# Substitutions in a minibinder against the copper chaperone PCu(A)C

The target was the copper chaperone PCu(A)C from Sphingomonas.

Target sequence: MRYLANLLPLLMITGCGSPAAPEVMVTEVWARAVAPGQTTGAVYMTIANKGDDGDRLLAAKASVAPSAMLHRSTTTNGIVSMEMVKSLDIPAHGKAVLAPGGTHLMMTGLTVPLSPGDRFFVDFTFERSGHQTASGKVAVAGAR

Starting binder sequence: MIEIIEIKPKYYEKENGKRYIQFRVEYEKEDDGGEKETQTVYIKAPSEMEKYAKKEIEFVISEL

In silico complex, binder last:
């Protein structure tokens, strides 16, 4: 009885090279100041993807708030429309930008003020890239 | 300086069964000369966002 008869051929290397994958990086994480007594705030950032495949941001949590979610605000004909963003696409060789007047990470349940210069962390859950953490800063006076 | 004067919700249902809320927000804006103006903005959101939309109204106005 031969137990070695079905050894794989050495020429069956079909997967040379890396599979397409995302390569996400979160930068420019910042928040506006939040005065005492206010319980909501917004976090802005840039999420770049240098990879050959897309990714998707599924969730994010800010260290200073018990709850956070992606929102988008748009203004059309003088009406501001808010929309919940369930997930945010991060295209291959591209980026997603969260900026004032557009998409943002809305924090709720804030119990402490956010003063200019304060630091915080955001934990991200990406569909493909998994968990990542980035540090952020509360904007100083006169910043965007 | 912005000071919220009044927030009035109005509830809508579209023919597809989806429900929306529209806030009529009246607020006072003070210019550099101390002169105050009352302004109105309409903020629209899906009904499931009502508690979040209410909490972030001042933030939304500050971005106008």
């Amino acid at each position: 009885m031969r137990y070695l008869a079905n050894l794989l051929p050495l020429l069956m290397i079909t997967g040379c090279g890396s599979p397409a994958a995302p390569e996400v990086m979160v930068t420019e994480v910042w928040a506006r100041a939040v005065a005492p007594g206010q319980t909501t705030g917004a976090v802005y950032m840039t999420i770049a993807n240098k990879g050959d495949d897309g990714d998707r941001l599924l969730a994010a949590k800010a260290s200073v708030a018990p709850s956070a979610m992606l929102h988008r605000s748009t203004t059309t004909n003088g009406i501001v429309s808010m929309e919940m963003v369930k997930s945010l696409d991060i295209p291959a060789h591209g980026k997603a930008v969260l900026a004032p007047g557009g998409t943002h990470l809305m924090m709720t349940g804030l119990t402490v003020p956010l003063s200019p210069g304060d630091r915080f962390f955001v934990d991200f859950t990406f569909e493909r890239s998994g968990h990542q953490t980035a540090s952020g800063k509360v904007a100083v006076a006169g910043a965007r | 300086m912005i000071e919220i004067i009044e927030i009035k919700p109005k509830y809508y249902e579209k023919e597809n069964g989806k429900r929306y809320i529209q806030f009529r927000v009246e607020y006072e804006k003070e210019d550099d000369g101390g002169e105050k103006e009352t302004q109105t903005v309409y903020i629209k959101a899906p009904s499931e966002m009502e508690k979040y939309a209410k909490k972030e109204i001042e933030f939304v106005i500050s971005e106008l």

All structures and outcomes here were computed, and none was confirmed by experiment.

(1) The first mutant combined p.Val41Glu and p.Tyr42Asp in the binder's third strand. Val41 had grazed target Gly78 and Val80, while Tyr42 lay against target Ile79 and formed a backbone hydrogen bond with Val80. The modelled interface deteriorated, and the starting design remained the incumbent. No reliable binding pose emerged, perhaps because adjacent carboxylates suited this nonpolar stretch of the target poorly.

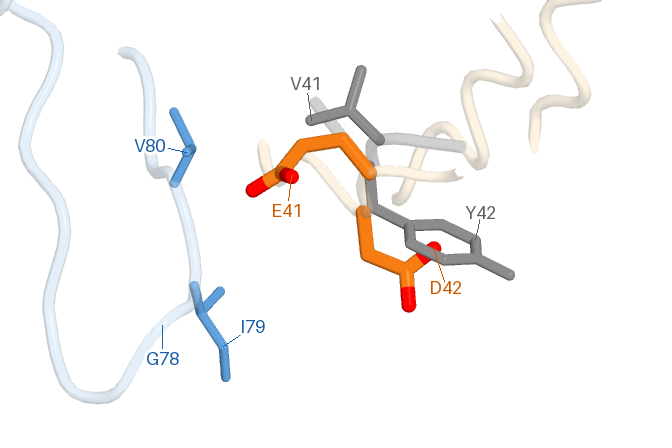
The p.Val41Glu and p.Tyr42Asp sites, with old side chains in gray, new ones in orange, and target Gly78, Ile79 and Val80 in blue. Only one of the repeated predictions is pictured each time, with dashes for its possible hydrogen bonds; the text counts only contacts that most of the models share.

(2) In the binder's helix, p.Ala53Gly was paired with p.Glu58Arg. Ala53 had just reached target Met82, and Glu58 had no consistent partner. The pair was predicted to be harmful and was dropped. The binder's placement became uncertain; glycine may have loosened the helix, although the charge reversal could also have been responsible.

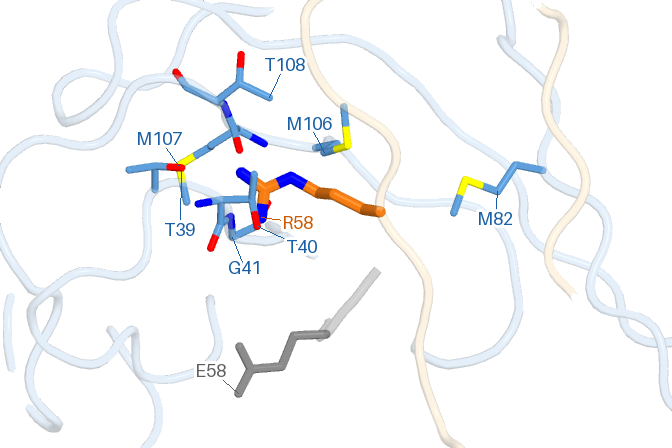
The p.Glu58Arg site, overlaid on the earlier pose, with target Thr39, Thr40 and Thr108.

(3) The next mutant carried p.Lys44Arg and p.Glu56Gln. The strand backbone at Lys44 had bonded to target Val80 and Met82, while helical Glu56 hydrogen-bonded to target His71 and touched Met82 and Met106. The modelled interface held about level, so the incumbent stayed. Arg44 kept the backbone bonds and reached target Ile79, whereas Gln56 lost His71. Either that bond mattered little or the changes offset each other.

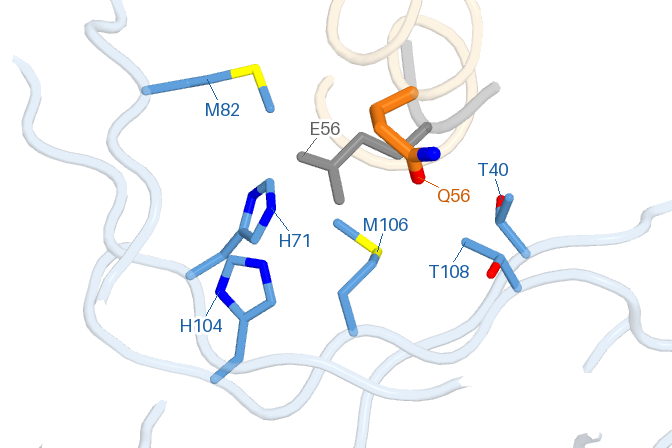
The p.Glu56Gln site with target His71, Met82 and Met106.

(4) The single substitution p.Ala53Leu enlarged the helix residue at the fringe of target Met82. It was predicted to be harmful and was discarded. The mutant could not be placed with confidence, suggesting that there was too little room for leucine.

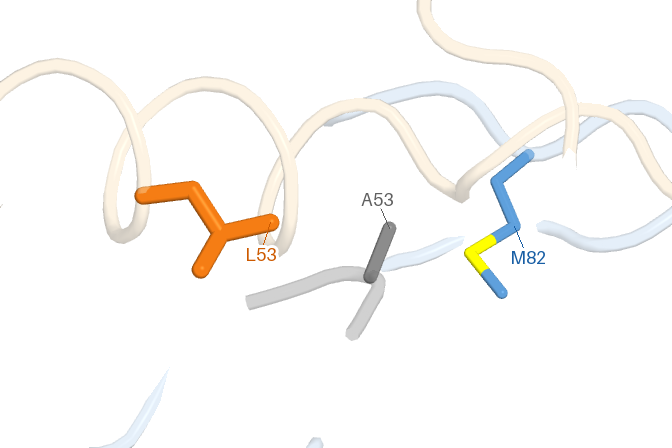
The p.Ala53Leu site, overlaid on the earlier pose, with target Met82.

(5) The same p.Ala53Leu was combined with p.Ile43Phe, at a strand residue that had rested on target Met82. The modelled interface deteriorated, and neither was kept. Again there was no dependable pose. Because Leu53 alone had done the same, the effect of phenylalanine remained unknown.

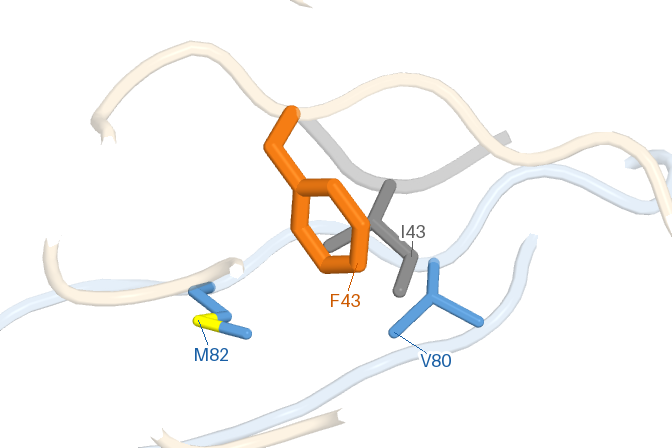
The p.Ile43Phe site, overlaid on the earlier pose, with target Val80 and Met82.

(6) The helix received p.Tyr52Trp and p.Glu56Thr. Tyr52 had touched target Met69, and Glu56 had met target His71, Met82 and Met106. Predicted to be harmful, the pair was set aside. No clear pose was available to show whether the bulky indole or threonine, a weak helix former, was the cause.

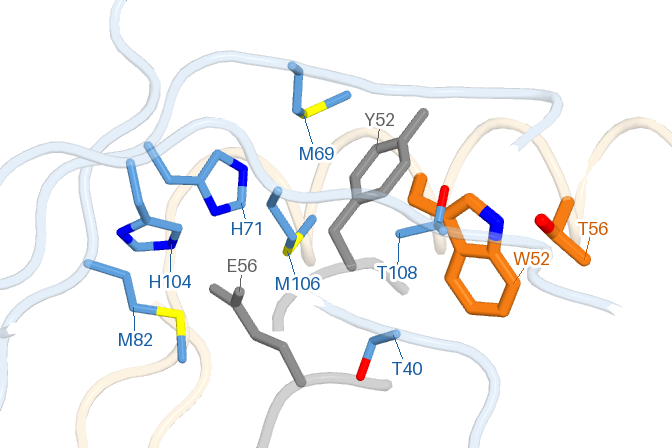
The p.Tyr52Trp and p.Glu56Thr sites, overlaid on the earlier pose, with target Met69, His71 and Met82.

(7) Substitutions p.Lys14Asp and p.Ala45Ile altered the first and third strands. Lys14 had no regular target contact, and Ala45 skimmed target Met82. The modelled interface improved, and this mutant became the incumbent. Asp14 made no contact and Ile45 still only skimmed Met82. Elsewhere, binder Lys44, Lys55 and Phe59 gained contacts with target Ser81, Thr40 and Met82, respectively, as binder Ile43 and Met49 left Met82. The larger side chain may have adjusted how strand and helix sat together, but neither substitution was tested alone.

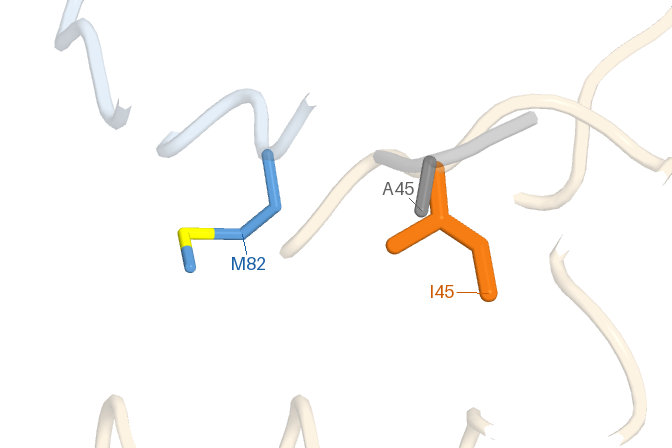
The p.Ala45Ile site with target Met82.

(8) With p.Tyr42Arg, a charged chain replaced the ring lying against target Ile79. The change was predicted to be harmless but offered no gain, so Tyr42 stayed. Arginine preserved both that contact and the backbone bond to target Val80, suggesting that an aromatic ring was dispensable.

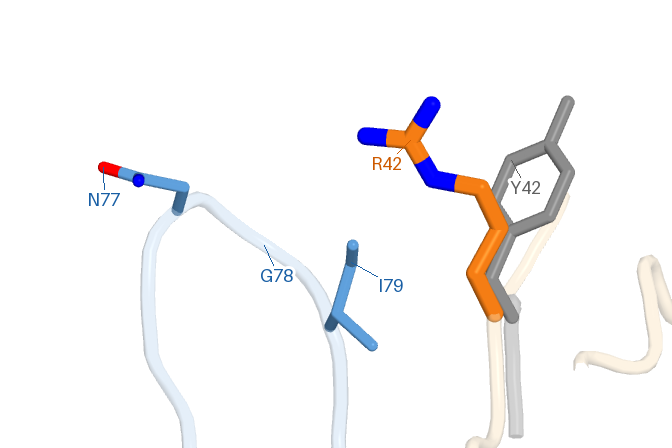
The p.Tyr42Arg site with target Asn77, Gly78 and Ile79.

(9) Another mutant joined p.Pro46Leu in the third strand to p.Phe59Trp in the helix. Pro46 had brushed target Met82, while Phe59 sat among target Ala42, Met82, His104 and Met106. The modelled interface deteriorated sharply, and the incumbent stood. No trustworthy pose remained. Tryptophan may have overfilled the phenylalanine site, though losing proline could also have disturbed the backbone.

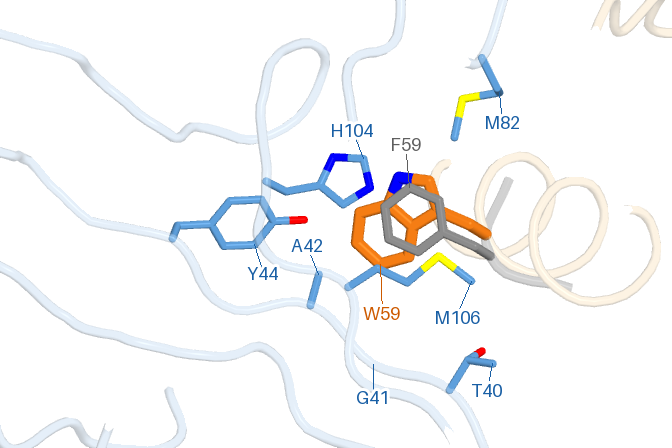
The p.Phe59Trp site with target Ala42, Met82, His104 and Met106.

(10) Substitution p.Tyr42Gln, beside target Ile79, came with p.Leu64Gln at the binder's C terminus, which had no stable contact. Together they were predicted to be helpful, and both were carried forward. Gln42 retained the contacts of tyrosine, Gln64 remained free, and binder Gln22 now touched Ile79. A slimmer residue 42 may have admitted Gln22, although removing a possibly exposed leucine could also have helped.

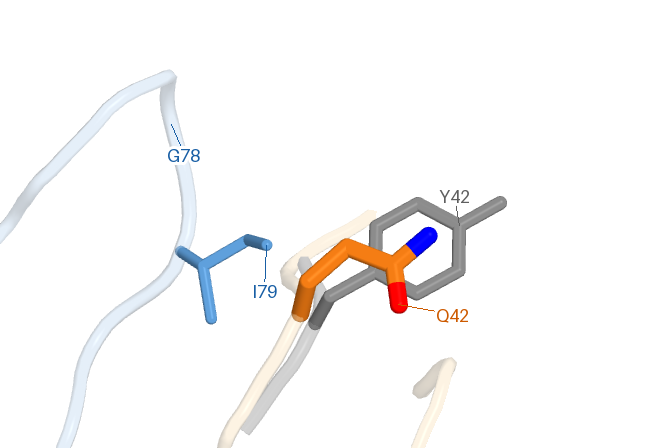
The p.Tyr42Gln site with target Gly78 and Ile79.

(11) The third strand was trimmed by p.Gln42Gly and p.Ile45Val. Gln42 had leaned on target Ile79, and Ile45 had marginal contact with target Met82. The pair was predicted to be very harmful and was rejected. Gly42 kept its backbone bond but lost Ile79, while Val45 met Met82 more fully. Glycine, flexible and without a side chain, was the likelier cause.

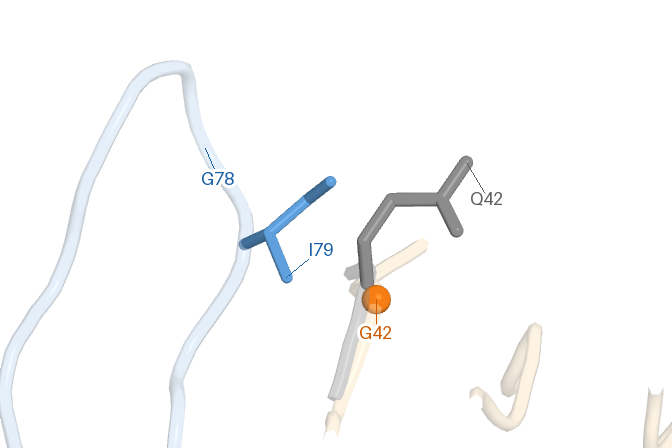
The p.Gln42Gly site with target Gly78 and Ile79.

(12) In the helix, p.Tyr52Met replaced a ring that by now rested on target Met84. The modelled interface improved, giving a new incumbent. Met52 contacted target Met69 instead; a flexible nonpolar chain probably fitted this methionine-rich surface more easily.

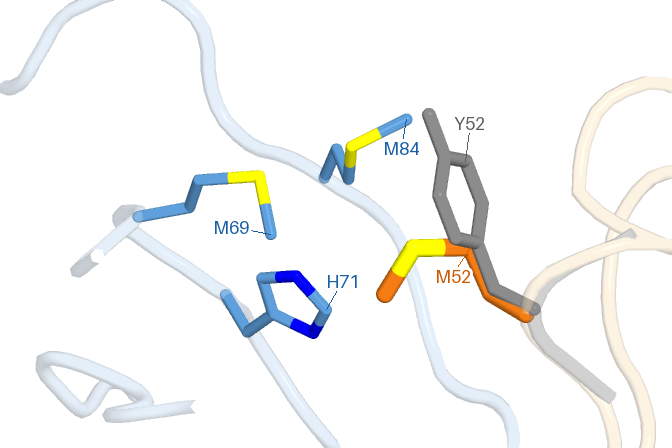
The p.Tyr52Met site with target Met69, His71 and Met84.

(13) Substitution p.Glu63Lys reversed the charge of a loop residue that had hydrogen-bonded to target Tyr44. The modelled interface deteriorated greatly, so Glu63 was retained. Lys63 lost the bond and lay at the edge of target Arg32, although binder Ile45 gained contact with target Met82. Repulsion between lysine and arginine was a plausible explanation.

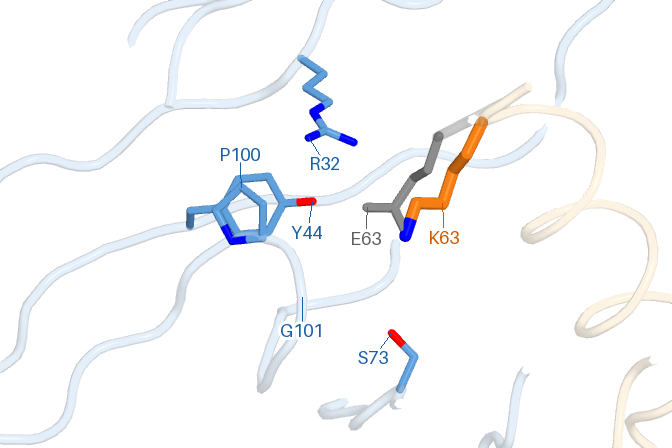
The p.Glu63Lys site with target Arg32, Tyr44 and Pro100.

(14) Substitution p.Glu56Val removed the helix carboxylate that had bonded to target His71 beside Met82 and Met106. It was predicted to be helpful and was adopted. Val56 touched only Met82, from which binder Val60 withdrew. Meanwhile target Glu83 gained a salt bridge with binder Lys18 and a contact with binder Pro46. A compact nonpolar residue may have suited the methionines better and let the binder settle toward Glu83.

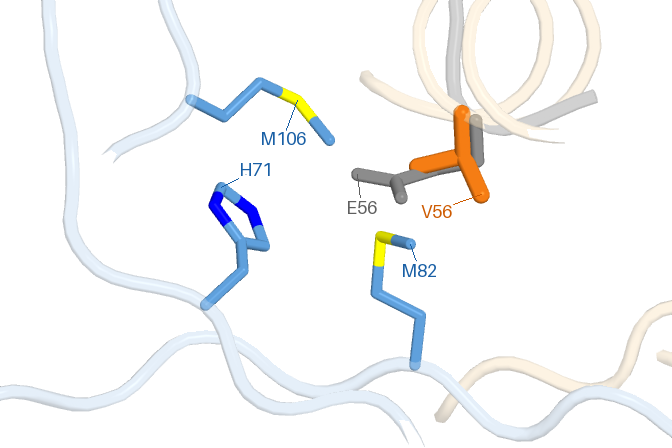
The p.Glu56Val site with target His71, Met82 and Met106.

(15) The next mutant carried p.Lys18Gln in the second strand and p.Ile45Leu in the third. Lys18 had paired with target Glu83, and Ile45 had lightly touched target Met82. The combination was predicted to be strongly harmful and was dropped. Neither new residue held a target contact, and binder Pro46 also lost Glu83. The missing salt bridge probably mattered, but the different shape of leucine may have contributed.

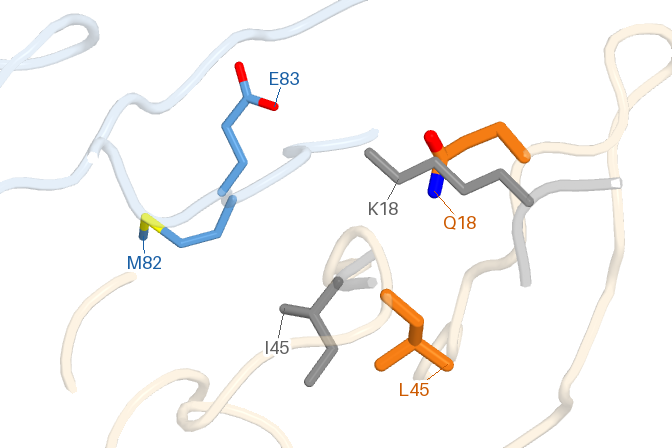
The p.Lys18Gln and p.Ile45Leu sites with target Met82 and Glu83.

(16) Substitution p.Gln42Arg changed the strand residue that touched target Ile79 and bonded to the Val80 backbone. The modelled interface deteriorated markedly, and Gln42 stayed. The pose had shifted: Arg42 now also reached target Ser81 and Met82, and binder Thr40 gained a backbone bond to Val80 as binder Lys44 lost one. Binder Lys18 and Gln22 lost their partners. The strand pairing appeared to have slipped, and since arginine had been harmless in mutant 8, its effect probably depended on the surrounding sequence.

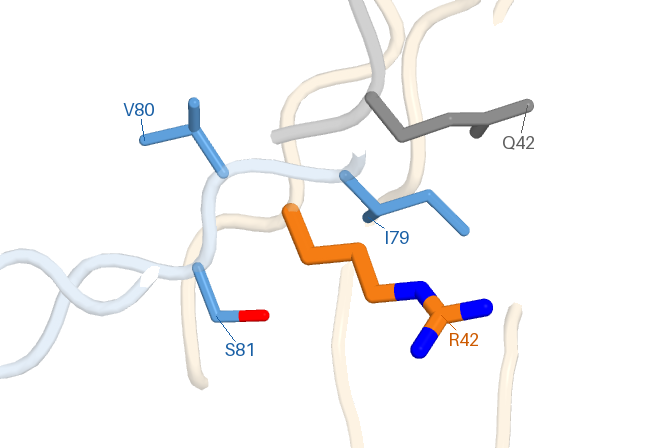
The p.Gln42Arg site, with the old binder overlaid on the new pose, beside target Ile79, Val80 and Ser81.

(17) Substitutions p.Lys55Leu and p.Glu63Gly changed the helix and the following loop. Lys55 had lain against target Thr40 and Thr108, while Glu63 now formed a salt bridge with target Arg32 besides its bond to Tyr44. The modelled interface improved, and both entered the incumbent. Leu55 kept the threonine contacts, and the backbones of binder Gly63 and Gln64 bonded to Arg32. Binder Ile45 and Glu58 gained contacts with target Met82 and Gln38, respectively. Leucine may have suited the threonine methyl groups while glycine freed the tail, but their contributions were not separated.

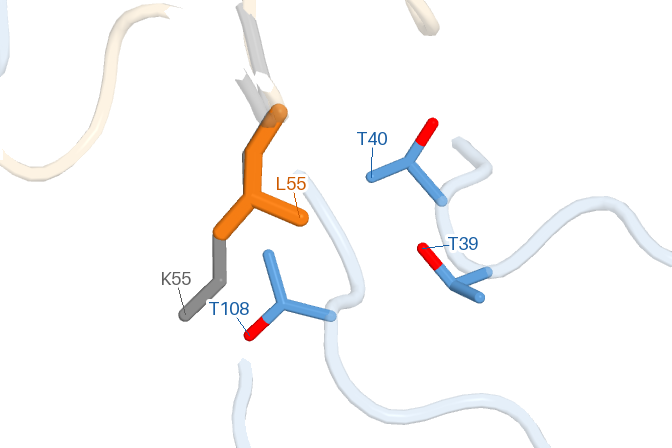
The p.Lys55Leu site with target Thr39, Thr40 and Thr108.

(18) Strand substitution p.Lys44Arg was paired with helical p.Val60Ala. Lys44 had touched target Ser81 and bonded through its backbone to Val80 and Met82, both of which Val60 grazed. The pair was predicted to be harmful and was not kept. Arg44 added target Ile79, Ala60 lost contact, binder Glu58 moved from target Gln38 to Thr40, and binder Gln64 lost its bonds to target Arg32 and Tyr44. Arg44 had been tolerated in mutant 3, which pointed tentatively to the smaller Ala60.

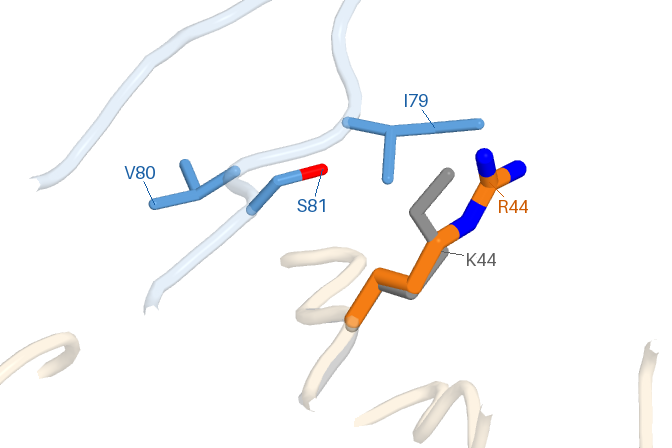
The p.Lys44Arg site with target Ile79, Val80 and Ser81.

(19) Substitutions p.Ile43Gln and p.Phe59Arg placed polar residues in the strand and helix. Ile43 had just reached target Val80, while Phe59 nestled among target Thr40, Gly41, Ala42, Met82, His104 and Met106. The modelled interface deteriorated severely, leaving the incumbent in place. No convincing pose was found, probably because a charge suited the largely nonpolar site poorly, although Gln43 might also have weakened the binder's core.

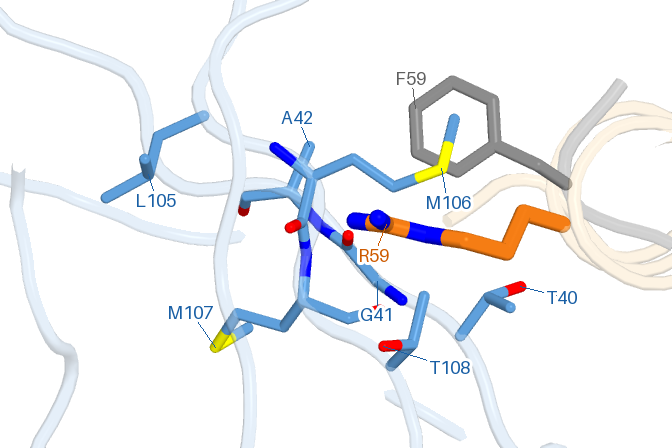
The p.Phe59Arg site, overlaid on the earlier pose, with target Thr40, Gly41, Ala42 and Met106.

The best design was mutant 17, whose interface was confidently modelled and predicted to be far better than the starting one. It carried p.Lys14Asp, p.Tyr42Gln, p.Ala45Ile, p.Tyr52Met, p.Lys55Leu, p.Glu56Val, p.Glu63Gly and p.Leu64Gln.

Final binder sequence: MIEIIEIKPKYYEDENGKRYIQFRVEYEKEDDGGEKETQTVQIKIPSEMEKMAKLVIEFVISGQ

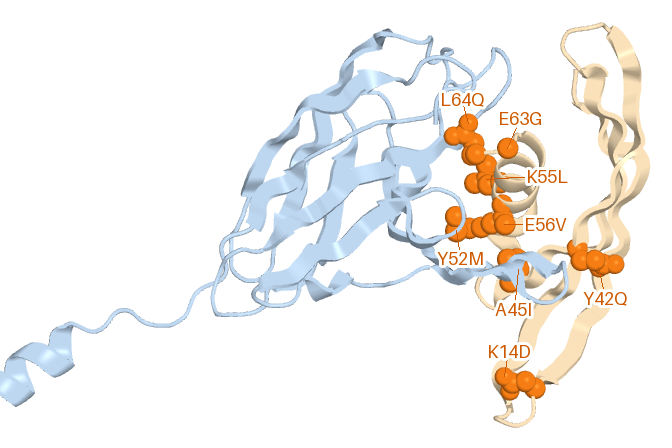
The final complex, with the target in pale blue, the binder in pale orange and side chains that differ from the start as orange spheres.

The predictions favored a binder strand paired through the backbones of residues 42 and 44 with target Val80 and Met82. Around it, they favored Gln42 against target Ile79, Ile45 against target Met82, and Lys18 opposite target Glu83. On the binder's helix they favored nonpolar side chains: Phe59 among target Ala42, Met82, His104 and Met106, accompanied by Met52, Leu55 and a compact Val56. The preferred tail, Gly63 and Gln64, offered its backbone to target Arg32 and Tyr44.

Single substitutions argued against leucine at binder position 53, lysine at 63 and, in the later background, arginine at 42. With less certainty, because the changes came in pairs, the predictions also disfavored acidic residues at 41 and 42, glycine at 42, alanine at 60, loss of the Lys18 charge, and tryptophan or arginine in place of Phe59.